The target was ferrous iron transport protein A from Eubacteriales.

Target sequence: MPLFKAKPGYTGHIKAVSGNEKIRKFLFTLGCSEGEEITLISILANNYIISVKESRYAIDGKMAKAIEIA

Starting antibody Fv, numbered sequentially along each chain: VH: EVQLVQSGAEVKKPGSSVKVSCKASGGTFEDLTISWVRQAPGQGLEWMGVILILIDTTNYAQKFQGRVTITADESTSTAYMELSSLRSEDTAVYYCARGPIFRGSGTALYWGQGTLVTVSS VL: NFMLTQPHSVSESPGKTVTISCTRSSGSIESKGLQWYQQRPGSAPTTVIYEGSNRPSGVPDRFSGSIDSSSNSASLTISGLKTEDEADYYCQSYDLSLRPAVFGGGTKLTVL

Computed backbone of the complex, before any changes:
């Protein structure tokens, strides 16, 4: 289940990260790795506001599709 | 240590465009996040936009949306800011700044030396 | 969007302590992404505090940063004031990484 299908308020753990090498490197740099807790805070005009490791990020739908949740 | 060196001062006519360069040395260029900030004479700091070079993602302040373009050239380790349709109120010192890659990363923001752009008829 | 409000100016005598406030208009102020910059006349800004309370290498320990959740504000405190501390001071916050950074309006510190 990719994160972009979740509703705002979802909190759970990352199952996997997909996408090309640059997408994976970017998401891993945010702390988006397997087992890490992630919260989808809100969705604003195709920007997914997430929280990971107590930091907040705006990612686009392509990045949200790359994050698999349990 | 990353150093940021900007291009020299420019004098421009109203209605023209300016492109300011920001050459980075030290570190891995594609891993940088480069922000552009300006300061009009006697005024405070004003954020213009940012590029995340790794994934070529930009974000612009609403005030500058449609007039500003931020790019990066990995082969020369140089970021650029282009501002079009210049007006006299665009007269300012333009800074590039490399900040923490992400909020909460534990690193400090580093600034270029600034580039004066004067817009006069 | 939110605003960061700073006093326009503050002044204090050498050797004394000054505190510069930075109040956030909406949403909770946080240490994460909170920076303080010093700008001397004619110079580029330099970072004196990052992530709410950390000092970059070379910044004296008389510079400190703090958060007060009850007033939704951050503070830059400079103790043992020196004449070289005369500068403009800006707070900055990010609500989200890679989104518009917000600067405070700046505070002119005068050491008399």
């Amino acid at each position: 289940m990719p994160l972009f299908k979740a509703k705002p308020g979802y909190t759970g753990h990352i199952k996997a990260v997909s996408g090309n090498e640059k997408i994976r490197k970017f998401l891993f740099t945010l702390g988006c790795s397997e087992g890490e807790e992630i919260t989808l805070i809100s969705i604003l005009a195709n920007n997914y506001i997430i929280s990971v490791k107590e930091s907040r990020y705006a990612i686009d739908g392509k990045m949200a599709k790359a994050i698999e949740i349990a | 240590e990353v150093q940021l060196v900007q291009s020299g001062a420019e004098v421009k006519k109203p209605g023209s465009s300016v492109k300011v360069s920001c050459k980075a040395s030290g570190g891995t260029f594609e891993d940088l996040t480069i922000s552009w900030v300006r300061q009009a004479p006697g005024q405070g700091l004003e954020w213009m936009g940012v590029i995340l070079i790794l994934i070529d993602t930009t974000n612009y302040a609403q005030k500058f949306q449609g007039r500003v373009t931020i790019t990066a050239d990995e082969s020369t380790s140089t970021a650029y800011m282009e501002l079009s349709s210049l007006r006299s109120e665009d007269t300012a010192v333009y800074y590039c700044a490399r900040g923490p890659i992400f909020r909460g990363s534990g690193t400090a923001l580093y600034w270029g030396q600034g580039t004066l752009v004067t817009v006069s008829s | 969007n939110f605003m960061l409000t700073q006093p326009h100016s503050v002044s204090e005598s050498p050797g004394k302590t000054v505190t510069i406030s930075c109040t956030r208009s909406s949403g909770s102020i946080e240490s994460k992404g909170l920076q303080w910059y010093q700008q001397r006349p004619g110079s580029a800004p330099t970072t004196v505090i990052y992530e709410g309370s950390n000092r970059p290498s070379g910044v004296p320990d008389r510079f400190s940063g703090s958060i007060d959740s009850s007033s939704n504000s951050a503070s830059l405190t400079i103790s043992g004031l020196k004449t070289e501390d005369e500068a403009d001071y800006y707070c900055q916050s990010y609500d989200l990484s890679l989104r518009p950074a917000v600067f405070g309006g700046g505070t002119k510190l005068t050491v008399l």

Every structure and outcome here was computed, and none comes from a binding measurement.

The first mutant combined heavy-chain R103K with light-chain L96Y, and the calculation rated it about level with the starting design, which remained the reference. In CDR-H3, R103 had only grazed target S55 and Y57, while L96 in CDR-L3 had rested against target I49, R56 and Y57. The mutant could not be placed reliably on the target, so what the lysine and tyrosine did there was unclear.

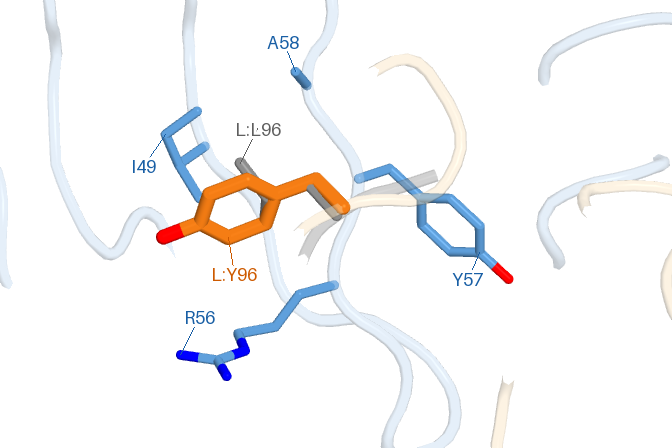
Light-chain L96Y beside target I49, R56, Y57 and A58, with the old side chain in gray, the new one in orange and target residues in blue. These views use one predicted model apiece and draw its polar contacts as dashes; the text follows the consensus of the predictions, so the two can differ.

Heavy-chain F102N together with light-chain G33E was strongly favored by the calculation. The phenylalanine in CDR-H3 had lain against target F26, T29 and L30. The smaller asparagine kept L30 and reached target Y57, while neighboring heavy-chain I101 took over the packing on F26 and T29.

In CDR-L1, the glycine had made no lasting contact, whereas the glutamate formed a salt bridge with target R56. Adding a charge pair while keeping the target helix covered was a plausible source of the gain, though this mutant could not divide the credit between its edits. It became the reference.

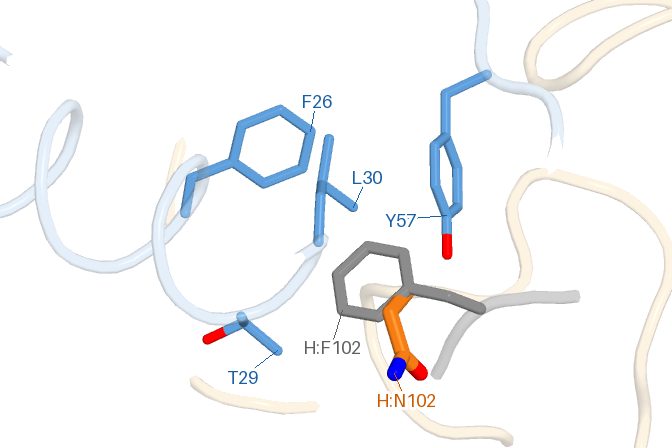
Heavy-chain F102N with target F26, T29, L30 and Y57.

Heavy-chain D31W was expected to hurt, and it was not kept. The aspartate in CDR-H1 had formed a salt bridge with target K25. Tryptophan leaned on target K25 and T29 instead, and light-chain L98 picked up contacts with target A58 and I59. The extra packing apparently did not make up for losing a negative charge beside the lysine.

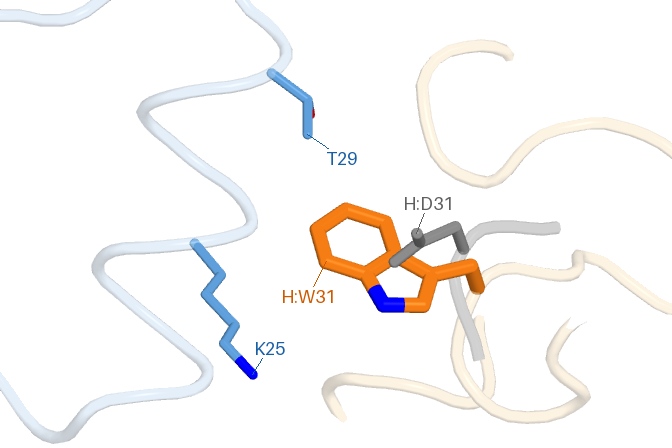
Heavy-chain D31W next to target K25 and T29.

The calculation strongly disfavored heavy-chain L54M, so the reference stood. This CDR-H2 leucine had nestled against K22, K25 and F26 on the target helix, where an aromatic ring and the hydrocarbon stems of lysines can offer a nonpolar surface. Methionine still touched K25 and F26 but lost K22. Although also hydrophobic, it is unbranched and more flexible, and may have filled the space less snugly.

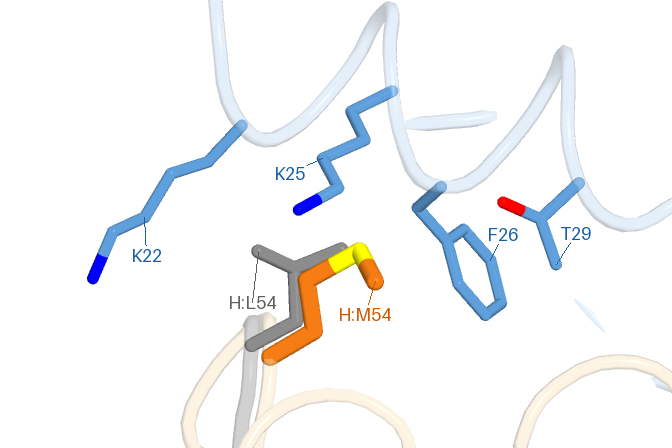
Heavy-chain L54M among target K22, K25, F26 and T29.

Pairing heavy-chain L52I with heavy-chain L54V was expected to hurt. Isoleucine at 52 met target F26 just as leucine had. The shorter valine at 54 held on to target K22 and F26 but no longer reached K25, and light-chain L96 lost its contact with target I49. Reduced reach in CDR-H2 may have contributed, but the two edits were not separated here. Neither was carried forward.

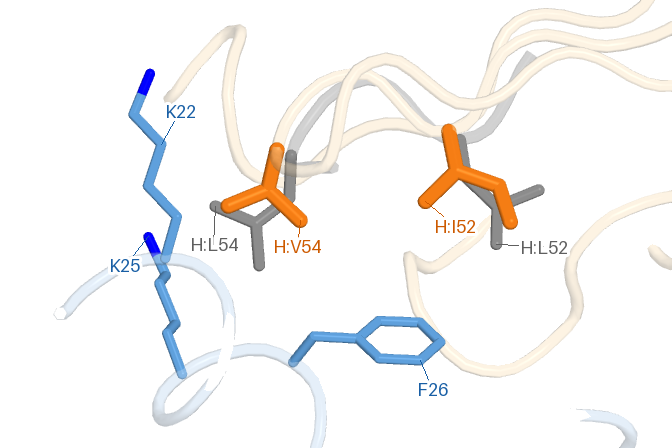
Heavy-chain L54V and L52I with target K22, K25 and F26.

A mutant carrying heavy-chain E30W and L54E was heavily disfavored and was set aside. In the reference, heavy-chain E30 in CDR-H1 had paired with the charge of target K25, and L54 had covered target K22, K25 and F26. No dependable structure emerged for the mutant complex. On chemical grounds, either removing a salt bridge or putting a carboxylate against a phenylalanine ring could have been costly.

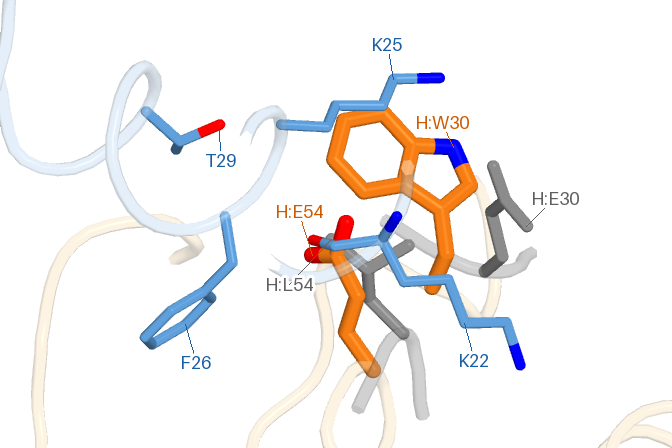
Heavy-chain L54E and E30W near target K22, K25, F26 and T29.

Heavy-chain I101N with light-chain E30Q was expected to hurt a great deal. The isoleucine had packed against target F26 and T29, but the polar asparagine found no stable partner. Light-chain E30 in CDR-L1 had lain along target R56 and formed a salt bridge with it, whereas neutral glutamine only brushed it. Elsewhere, light-chain K32 gained contact with target E54, and heavy-chain E74 lost a salt bridge to target K22. Both hydrophobic packing and charge pairing had suffered, so either might explain the drop. The reference was unchanged.

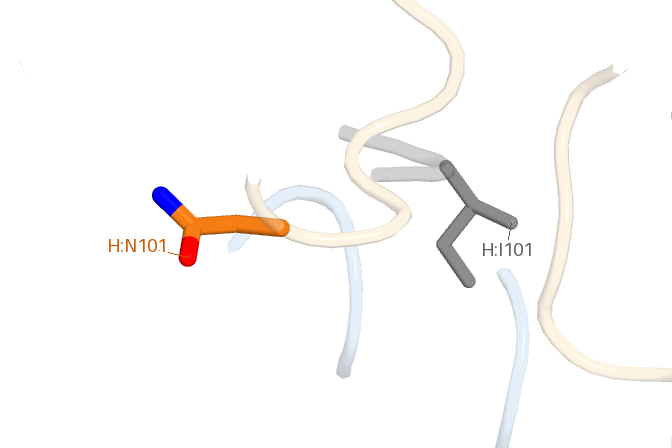
Heavy-chain I101N, with the old binder laid onto the new pose and no target residue near enough to draw.

Light-chain L96I made little difference to the calculation, and leucine stayed. It had touched target I49 and R56; isoleucine touched R56 and Y57, while adjacent light-chain S97 took up the contact with I49. CDR-L3 seemed able to absorb this change in branching by redistributing its packing.

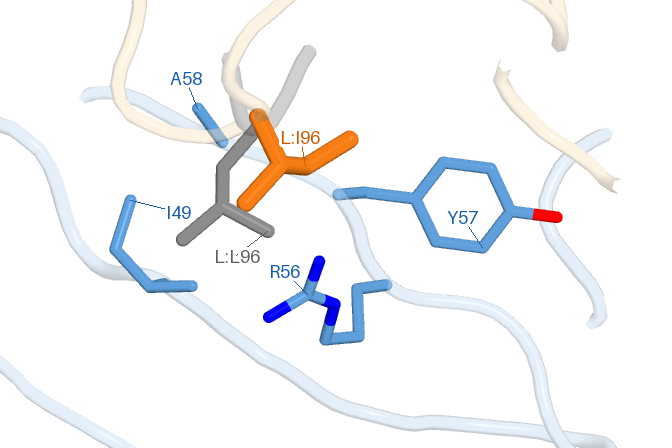
Light-chain L96I beside target I49, R56, Y57 and A58.

Heavy-chain S105E was expected to help, and the mutant became the new reference. The serine in CDR-H3 had no consistent contact, and glutamate itself only skimmed target Y57 and A58. Nearby, however, heavy-chain R103 gained a hydrogen bond to the backbone of target R56 and settled against Y57, while heavy-chain I101 let go of target F26. The benefit may have been indirect, with glutamate helping to position the loop against the target strand.

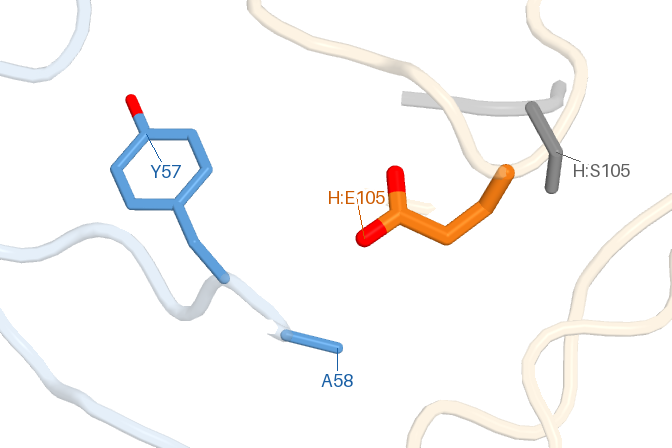
Heavy-chain S105E with target Y57 and A58.

On its own, heavy-chain L54V was strongly disfavored by the calculation and was dropped. In this background valine touched target K22, K25 and F26, just as leucine did, so the contacts did not explain the result. One possibility is that a shorter side chain, branched closer to the backbone, met the same neighbors with a poorer fit.

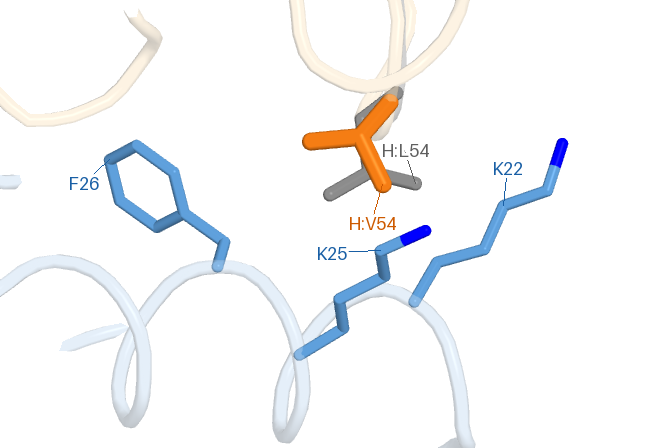
Heavy-chain L54V against target K22, K25 and F26.

The calculation favored light-chain P100S, which was carried into the reference. Neither proline nor serine at this CDR-L3 position made a lasting contact with the target. Next door, though, light-chain R99 gained hydrogen bonds to the backbone of target N46 and I59, and heavy-chain N102 picked up packing on target Y57. Proline restricts backbone geometry, so replacing it may have let the loop present its arginine at a better angle.

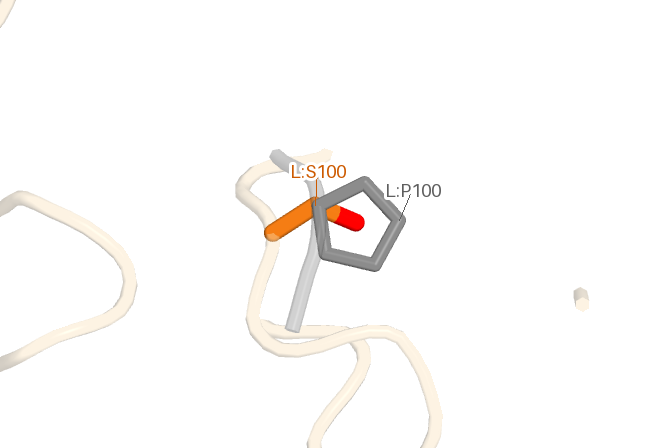
Light-chain P100S, with no target residue close enough to be shown.

Heavy-chain L54F plus light-chain R99N was expected to hurt badly, and both edits were discarded. Besides bonding to the backbone of target N46 and I59, the arginine had hydrogen-bonded to target N47 and packed against N47 and D60. Asparagine was probably too short to span those partners, and phenylalanine may have been too bulky for the leucine's place by target K22, K25 and F26. The mutant's placement was too uncertain to check either idea.

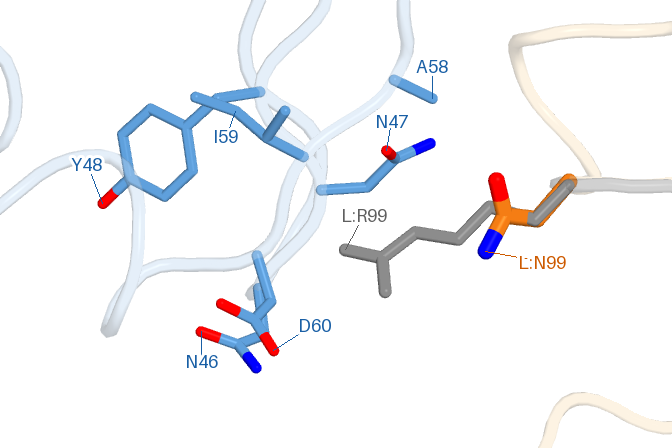
Light-chain R99N, laid onto the earlier design's pose, with target N46, N47, Y48, A58, I59 and D60.

Light-chain E33N was disfavored by the calculation, so glutamate remained. Its salt bridge with target R56 vanished, and asparagine made no steady contact in return. The heavy-chain contacts also shifted: I101 moved from target T29 to F26, N102 traded packing on target Y57 for a backbone hydrogen bond, R103 lost its bond to the target R56 backbone, and E74 gained a salt bridge with target K22. This single edit suggested that the negative charge at light-chain 33 was useful in its own right.

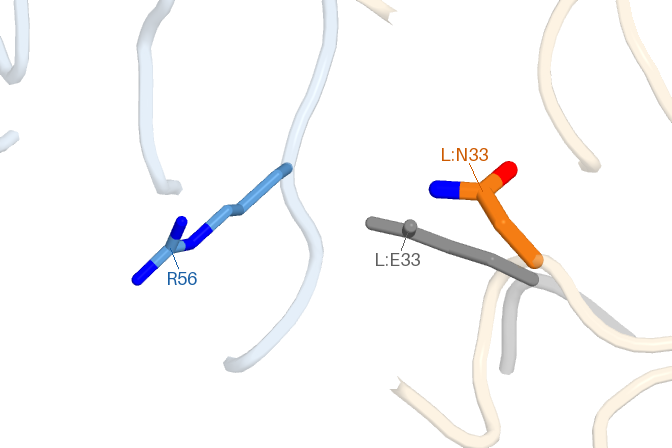
Light-chain E33N next to target R56.

The combination of light-chain K32L and R99Q was sharply disfavored and was not adopted. K32 in CDR-L1 had made only glancing contact with target E54 and S55, whereas R99 had engaged target N46, N47, I59 and D60. Glutamine lacks arginine's charge and some of its reach, which made that edit a reasonable suspect. With two edits and no trustworthy model of the complex, however, the cause stayed open.

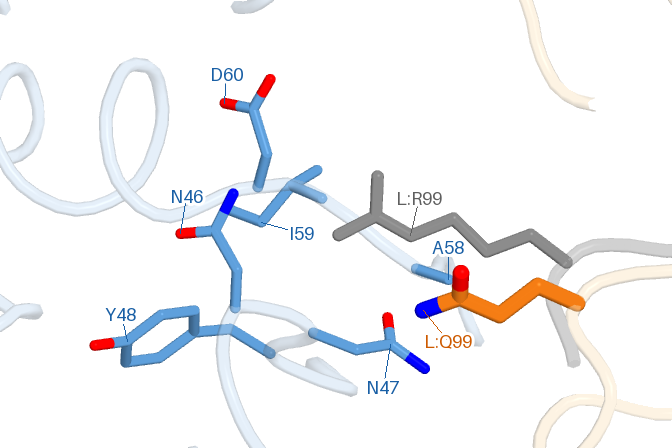
Light-chain R99Q, superimposed on the earlier design's pose, with target N46, N47, Y48, A58, I59 and D60.

Heavy-chain L54W was expected to hurt severely, and leucine was retained. The largest aromatic side chain replaced one that had fitted against target K22, K25 and F26, and the calculation found no reliable arrangement for the complex. Crowding was a plausible cause. Together with the methionine and valine mutants, this suggested that shape mattered here as well as hydrophobicity.

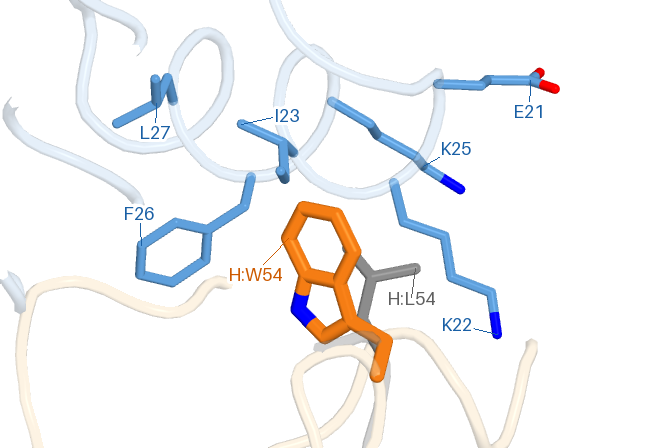
Heavy-chain L54W with target E21, K22, I23, K25, F26 and L27.

The best design overall carried heavy-chain F102N and S105E with light-chain G33E and P100S. It was strongly favored over the starting design, and its interface was predicted with confidence.

Final sequence: VH: EVQLVQSGAEVKKPGSSVKVSCKASGGTFEDLTISWVRQAPGQGLEWMGVILILIDTTNYAQKFQGRVTITADESTSTAYMELSSLRSEDTAVYYCARGPINRGEGTALYWGQGTLVTVSS VL: NFMLTQPHSVSESPGKTVTISCTRSSGSIESKELQWYQQRPGSAPTTVIYEGSNRPSGVPDRFSGSIDSSSNSASLTISGLKTEDEADYYCQSYDLSLRSAVFGGGTKLTVL

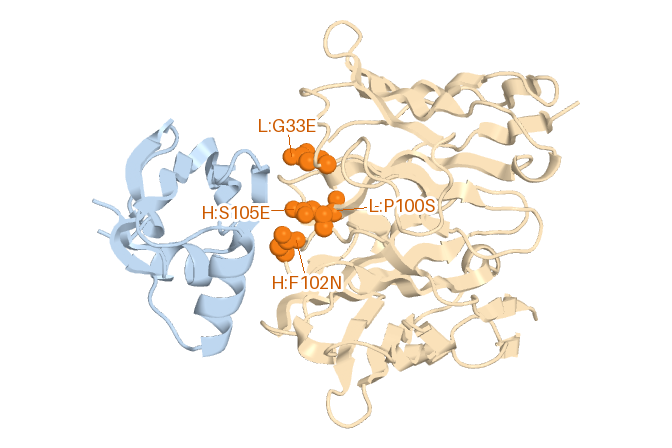
The whole final complex, with the target in pale blue, the binder in pale orange and the side chains that differ from the start as orange spheres.

On the target helix running from K22 to L30, the predictions favored hydrophobic packing bordered by negative charge. Heavy-chain L52, L54 and I55 gathered around target F26, heavy-chain I101 and N102 met target T29, and heavy-chain E30 and D31 paired with target K25. Leucine was preferred at heavy-chain 54, where every mutant with a replacement fared worse.

On the target strands, they favored an acidic side chain at light-chain 33 facing target R56, and designs in which arginines at heavy-chain 103 and light-chain 99 could hydrogen-bond to the target backbone. Glutamate at heavy-chain 105 and serine at light-chain 100 appeared to support those arginines while making little or no contact themselves. Light-chain 96 accepted either leucine or isoleucine.

The predictions argued against resizing heavy-chain L54 and against removing the acidic partners of target K25 and R56. Less certainly, since the evidence came from paired edits, they also argued against making heavy-chain I101 polar or shortening light-chain R99.